The target is a 2Fe-2S ferredoxin from cyanobacteria: MPTQPPRCVLICQHQSCQLQGSSKVLEAFQNLNIEGVTLEASGCLGQCNTGPTVRVIPDEIWYYRVKPEDVPLIVEQHLKQGEPVQDRLNPRIHPRYEYY

The starting design is an 87-residue minibinder: SLKELKKELFRKYNAVQNVIDKYVLKNGQMPPELEKDLEDIYDAHIELVPEPEDDDEENNRKFVDKLTEKQVKKYSKILKRIYRVLR

Backbone model:
């Protein structure tokens, strides 16, 4: 049995994200057939001006400007190993640290 | 002046995006009735700023700077509607 809860990967298919290639991003996830992960096409997540948008639940990790070539790294590093891909995190949802 | 209208739109665009983020984090996604409104703005944003930077506020500034007066007035009304529905 898995040692962590199942994950749901939401890939925004709102028209603005589709203009930026989100259907190819969804297709890339589907082609990898990932154990313990549910893939869902989502409605608007409000981030499509810098799409394609990918949201991972329950982790609450949001990726932006996701390209199909980013998908294998997200799968291997985040979904299989638990380490979010830092340079694709959506900075509007995950602000960068500022140390004083 | 157009410059002042753009400054107001820029502030409103950033403020509405914050409301959108709070709403979606709580509710899962945008209400379906607002999807077309947001599509109108975001499609223009994607066209005018095809190479977005990591700095979201700067991307929004570049977008607003490139708008015509007609677009500024149109998007101001759309953003006001989005804010009213989501707040």
């Amino acid at each position: 049995m898995p040692t962590q809860p199942p994950r749901c990967v939401l890939i925004c298919q709102h028209q603005s994200c589709q203009l930026q290639g989100s259907s190819k991003v969804l297709e890339a996830f589907q082609n990898l057939n990932i154990e313990g992960v549910t893939l869902e096409a989502s409605g608007c997540l409000g981030q499509c001006n810098t799409g394609p948008t990918v949201r991972v639940i329950p982790d609450e990790i949001w990726y932006y400007r996701v390209k199909p070539e980013d998908v294998p790294l997200i799968v291997e590093q985040h979904l299989k190993q638990g380490e979010p891909v830092q340079d694709r995190l959506n900075p509007r949802i995950h602000p960068r640290y500022e140390y004083y | 002046s157009l410059k002042e209208l753009k400054k107001e739109l820029f502030r409103k665009y950033n403020a509405v995006q914050n409301v959108i983020d709070k709403y979606v984090l709580k509710n899962g996604q945008m209400p379906p009735e607002l999807e077309k409104d947001l599509e109108d703005i975001y499609d223009a944003h994607i066209e005018l700023v095809p190479e977005p930077e990591d700095d979201d506020e700067e991307n929004n500034r570049k977008f607003v700077d490139k708008l015509t007066e007609k677009q500024v007035k149109k998007y101001s009304k759309i953003l006001k509607r989005i804010y009213r529905v989501l707040r």

The site centres on the target's loop from Gly43 to Thr50. Around it lie the target's His14 to Gln20 stretch, strand residues including Trp62, and Arg65, Arg92 and Arg96. The binder meets this surface mostly with its first two helices and the loops that follow them.

All structures and binding changes here are computed predictions, not measurements. Each mutant is made from the working design, the best one so far.

## Mutant 1: position 29

Does glutamate in place of Gln29 reduce binding?

Prediction: No, it increases it. The glutamine in this binder loop only grazes the target. Glutamate rests against the target's Gly43 and hydrogen-bonds to its backbone, which may steady the loop. The mutation is kept.

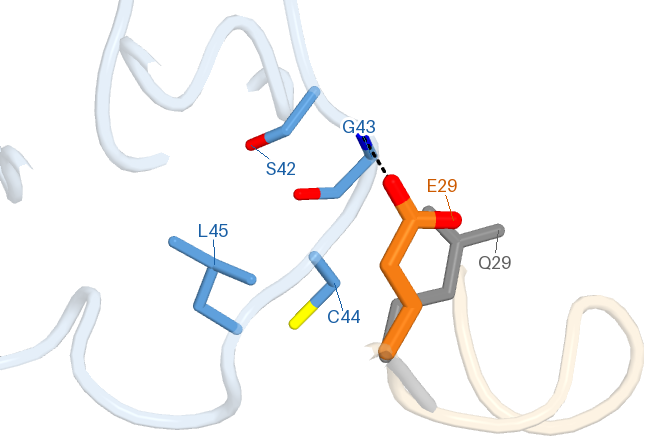
Glutamate (orange) in place of Gln29 (gray), with the target's Ser42 to Leu45 in blue. Each close-up shows one of several predicted models, with close polar atoms joined by dashes; the text follows the consensus of the predictions, so the two can differ.

## Mutant 2: position 24

How does aspartate in place of Val24 rank against the working design?

Prediction: Far below it. Valine, on helix 1, nestles against the target's Leu45 and Trp62. The mutant cannot be placed reliably on the target, plausibly because burying a charge against these greasy side chains is costly.

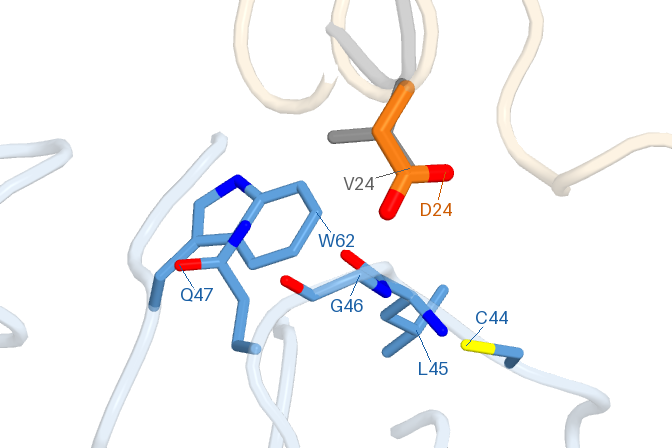
Aspartate in place of Val24, overlaid on the earlier pose near the target's Leu45 and Trp62.

## Mutant 3: positions 21 and 42

Do glutamine in place of Asp21 and asparagine in place of Tyr42 weaken or strengthen the grip?

Prediction: They weaken it greatly. On helix 1, position 21 loses a salt bridge to the target's Arg92 and a hydrogen bond to its Gln47. On helix 2, position 42 no longer reaches the target's Gly46 backbone. Either loss could be responsible.

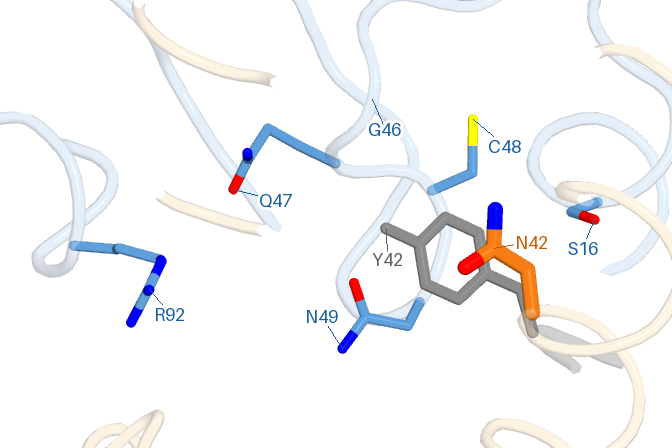
Asparagine in place of Tyr42, near the target's Gly46 to Asn49.

## Mutant 4: positions 30 and 45

Is affinity enhanced with proline in place of Met30 and phenylalanine in place of His45?

Prediction: No, it is diminished. The binder's loop loses its backbone-to-backbone hydrogen bond from position 30 to the target's Cys44, perhaps because proline is rigid and lacks an amide hydrogen. Phenylalanine, on helix 2, still touches the target's Asn49. Its share of the result is unknown.

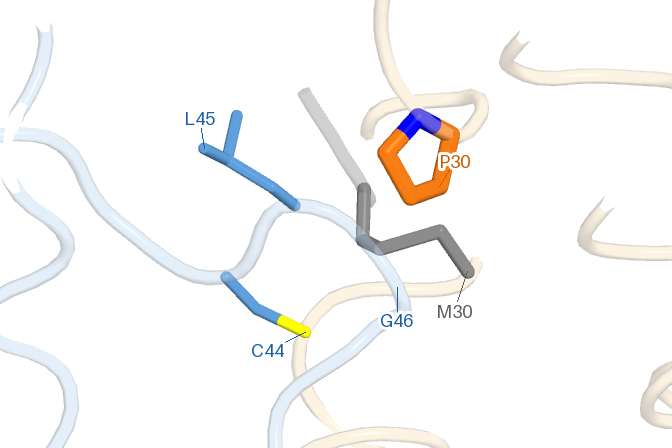
Proline in place of Met30, near the target's Cys44, Leu45 and Gly46.

## Mutant 5: position 46

Were the binder to carry arginine in place of Ile46, how would it fare?

Prediction: Likely far worse. Isoleucine, on helix 2, fits among the target's Ser16, Gln20 and Asn49. Of these, arginine touches only Gln20, suggesting that a long, charged chain fills the space poorly.

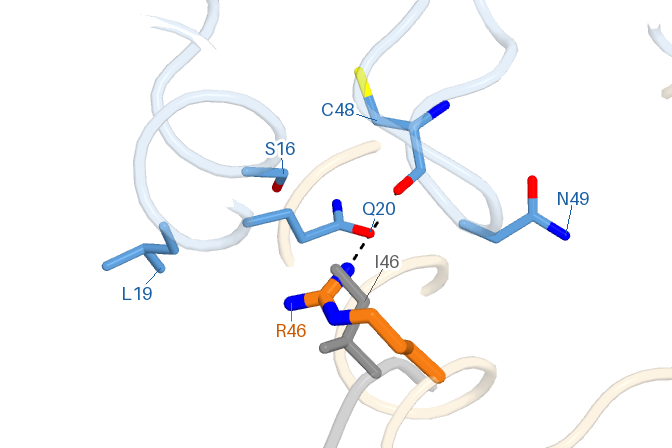
Arginine in place of Ile46, near the target's Ser16, Gln20 and Asn49.

## Mutant 6: positions 20 and 42

Do glutamate in place of Ile20 and asparagine in place of Tyr42 reduce binding?

Prediction: Yes, sharply. Both original side chains cover the target's Gly46. Glutamate, on helix 1, hardly meets that glycine, and asparagine loses the hydrogen bond to it. Uncovering it may be the cost, though the two effects cannot be separated.

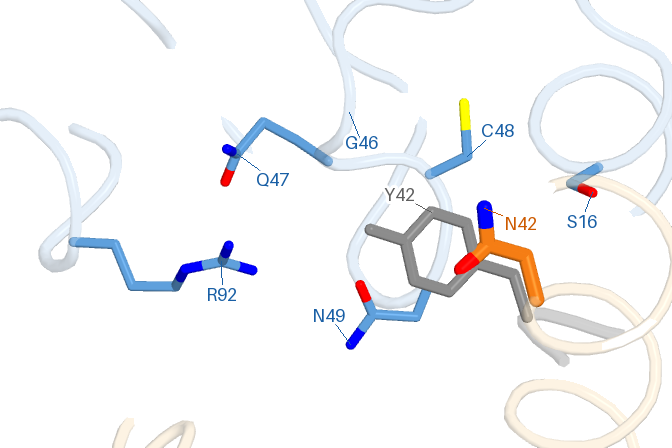
Asparagine in place of Tyr42, with the target's Gly46, Cys48 and Asn49.

## Mutant 7: positions 45 and 87

Where does a mutant with methionine in place of His45 and glutamine in place of Arg87 rank?

Prediction: Above the working design. Methionine touches the target's Asn49 as histidine does, and the binder's last residue has no stable contact in either form. The binder's Gln17 gains a hydrogen bond to the target's Gly46 backbone, while other helix 1 packing is lost. The contacts offer no clear explanation. Both mutations are kept.

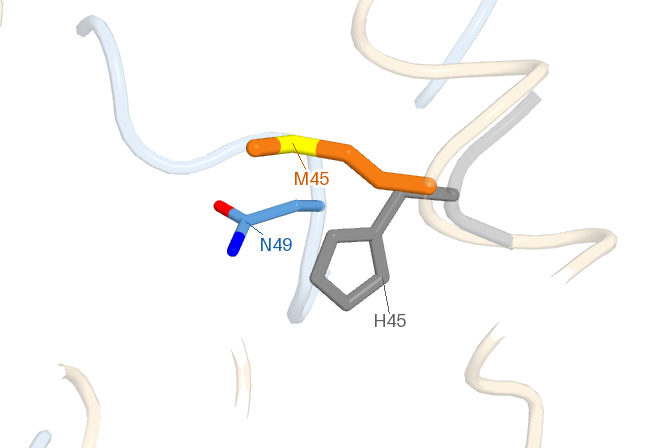
Methionine in place of His45, beside the target's Asn49.

## Mutant 8: positions 30 and 45

Do arginine in place of Met30 and glutamate in place of Met45 loosen or tighten the grip?

Prediction: They loosen it greatly, and no trustworthy bound arrangement emerges. The methionines lie against the target's Cys44 and Asn49 respectively, and one or both spots may tolerate a charge poorly.

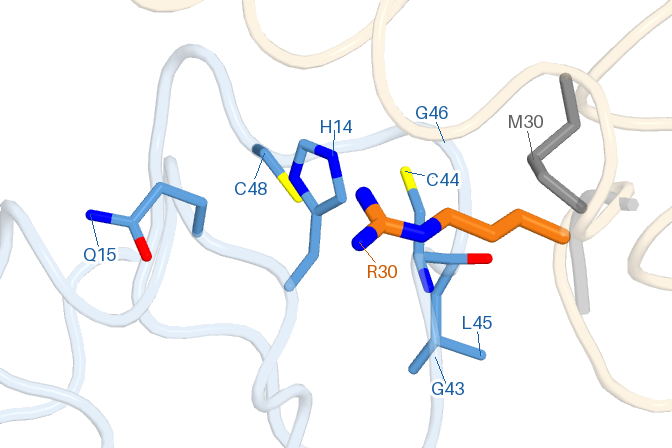
Arginine in place of Met30, overlaid on the earlier pose near the target's His14 and Cys44.

## Mutant 9: position 42

Does histidine in place of Tyr42 enhance affinity?

Prediction: No, it is much diminished. Histidine still meets the target's Cys48 and Asn49 but loses both packing and the hydrogen bond at its Gly46. The binder's Glu29 also lets go of the target's Gly43. A ring alone seems insufficient without tyrosine's reach and hydroxyl.

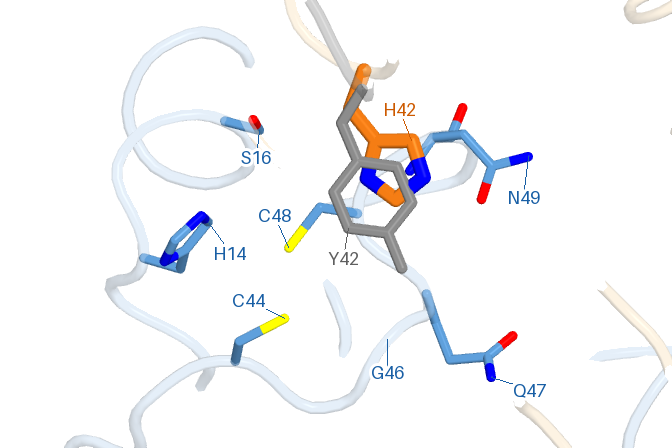
Histidine in place of Tyr42, near the target's Gly46, Cys48 and Asn49.

## Mutant 10: positions 46 and 52

How would the binder fare with glutamine in place of Ile46 and glutamate in place of Pro52?

Prediction: Likely far worse. Glutamine retains only the target's Gln20 as a partner. In the loop after helix 2, glutamate trades proline's packing for a salt bridge to the target's Arg65. That charge pair apparently cannot make up for the lost packing.

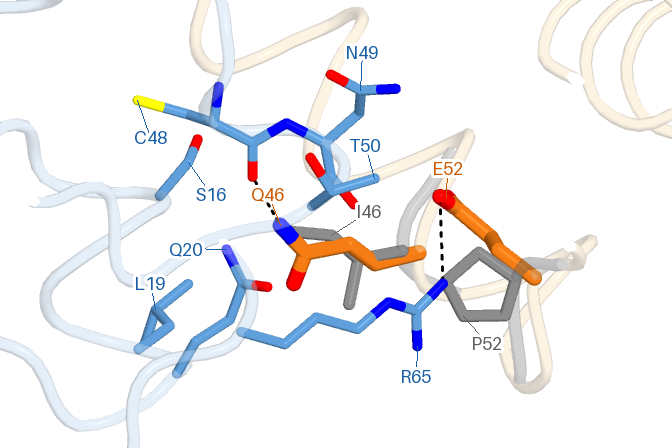
Glutamine in place of Ile46 and glutamate in place of Pro52, with the target's Gln20, Thr50 and Arg65.

## Mutant 11: positions 35 and 43

Do serine in place of Glu35 and asparagine in place of Asp43 reduce binding?

Prediction: No, they increase it. Serine keeps a backbone hydrogen bond to the target's His14 and adds one from its side chain. Asparagine preserves the bond to the target's Ser16. The new bond may help, as may removing two negative charges from helix 2. Both mutations are kept.

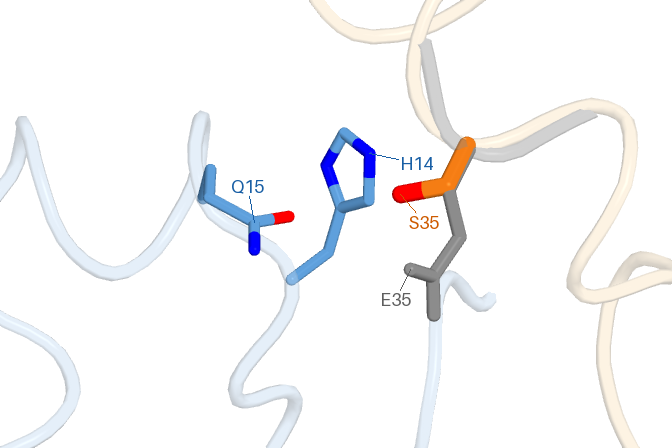
Serine in place of Glu35, beside the target's His14 and Gln15.

## Mutant 12: position 46

How does serine in place of Ile46 rank against the working design?

Prediction: Far below it. Serine loses the target's Ser16 and only brushes its Gln20 and Asn49. Although these partners are polar, the space between them appears to need nonpolar bulk.

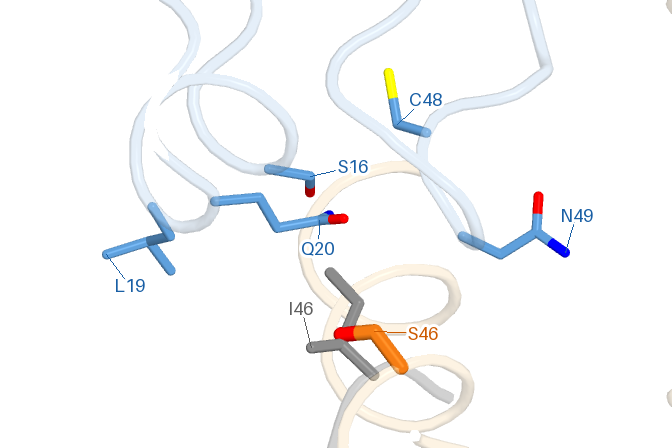
Serine in place of Ile46, near the target's Ser16, Gln20 and Asn49.

## Mutant 13: positions 25 and 52

Do isoleucine in place of Leu25 and alanine in place of Pro52 weaken or strengthen the grip?

Prediction: Neither, it is essentially unchanged. Leucine, on helix 1, makes little contact, while isoleucine's backbone bonds to the target's Arg55. Alanine exchanges proline's packing for a backbone bond to the target's Arg65. Gains and losses may cancel, and neither mutation is kept.

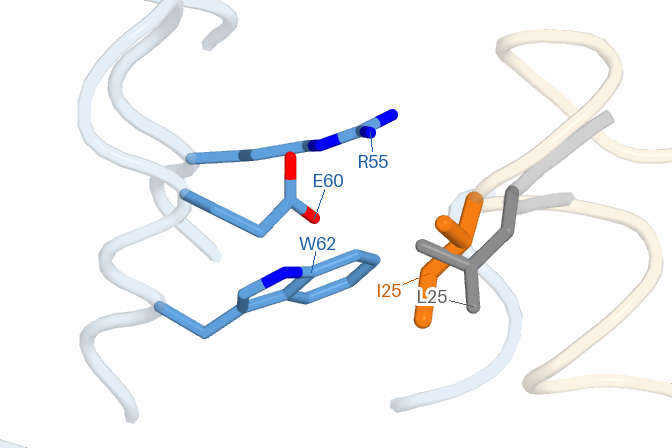
Isoleucine in place of Leu25, near the target's Arg55, Glu60 and Trp62.

## Mutant 14: positions 25 and 42

Is affinity enhanced with tryptophan in place of Leu25 and leucine in place of Tyr42?

Prediction: No, it falls steeply. Tryptophan leans on the target's Glu60, but leucine at position 42 misses its Gly46, as does the binder's Ile20 now. Losing tyrosine is the likelier cause, given mutant 9.

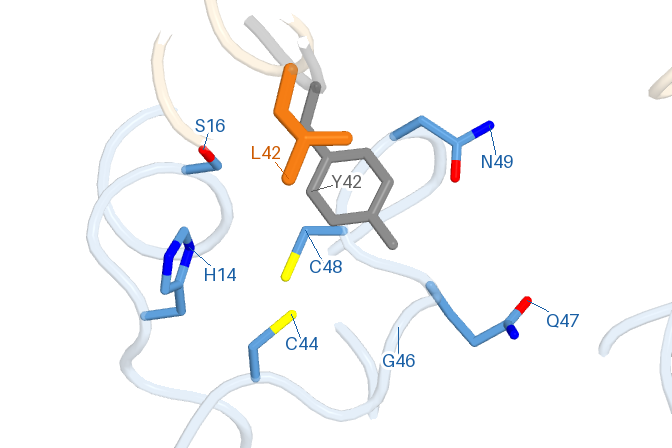
Leucine in place of Tyr42, near the target's Ser16, Gly46 and Asn49.

## Mutant 15: position 20

Were the binder to carry methionine in place of Ile20, how would it fare?

Prediction: Likely on par with the working design. Both side chains cover the target's Gly46, so nonpolar character may matter more here than exact shape. Isoleucine stays.

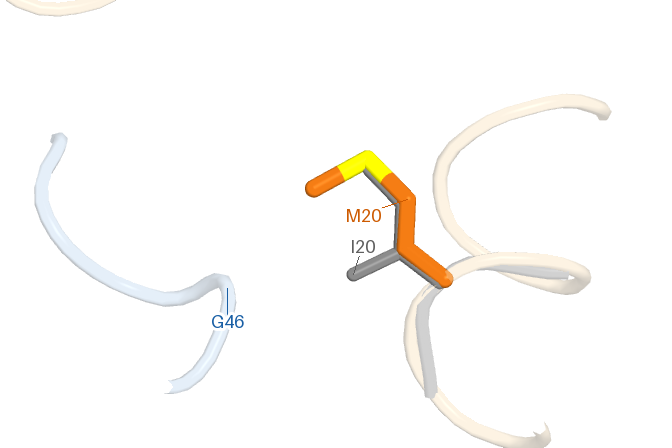
Methionine in place of Ile20, beside the target's Gly46.

## Mutant 16: position 29

Does glutamine in place of Glu29 reduce binding?

Prediction: No, binding holds. The restored glutamine now makes the same packing contact and hydrogen bond with the target's Gly43 as glutamate. The charge therefore seems unnecessary in this version of the binder, despite the gain in mutant 1. Glutamate stays.

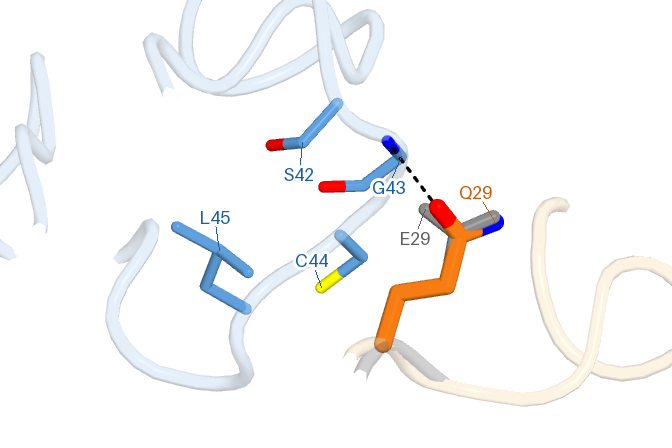
Glutamine in place of Glu29, near the target's Ser42 to Leu45.

## What this target wants

The best design is mutant 11: SLKELKKELFRKYNAVQNVIDKYVLKNGEMPPELSKDLEDIYNAMIELVPEPEDDDEENNRKFVDKLTEKQVKKYSKILKRIYRVLQ

It carries Glu29, Ser35, Asn43, Met45 and Gln87. It is predicted to bind far better than the starting design, with a confidently modelled interface.

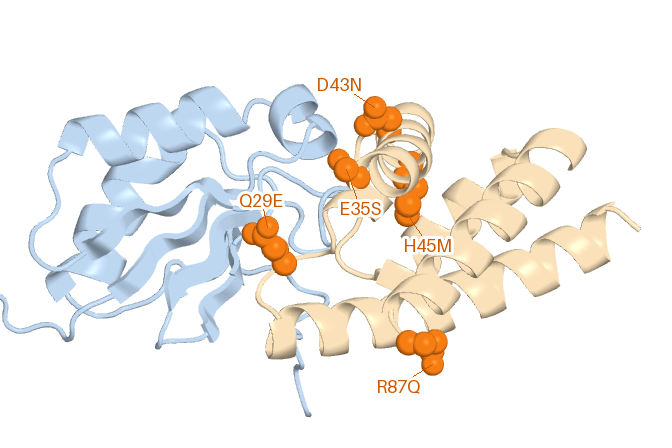
The final complex, with the target pale blue, the binder pale orange and the changed side chains as orange spheres.

The predictions favor a binder that covers the target's central loop and hydrogen-bonds to its backbone. Single mutations make the clearest case for three binder residues. Tyr42 reaches the target's Gly46 backbone, Ile46 supplies branched nonpolar bulk, and Val24 offers a small greasy surface to the target's Leu45 and Trp62. Binder position 20 accepts isoleucine or methionine, and position 29 accepts glutamate or glutamine in the final design.

Paired mutations give less certain support to the binder's Asp21 for its salt bridge, Met30 for its backbone bond and packing, Met45 for packing, and neutral hydrogen-bonding side chains at positions 35 and 43.

The predictions disfavor shorter replacements for Tyr42, polar or charged residues at position 46, and a negative charge at position 24. More tentatively, they disfavor proline at position 30 and charges at positions 20, 30 and 45. New contacts elsewhere do not rescue any mutant that gives up Tyr42 or Ile46.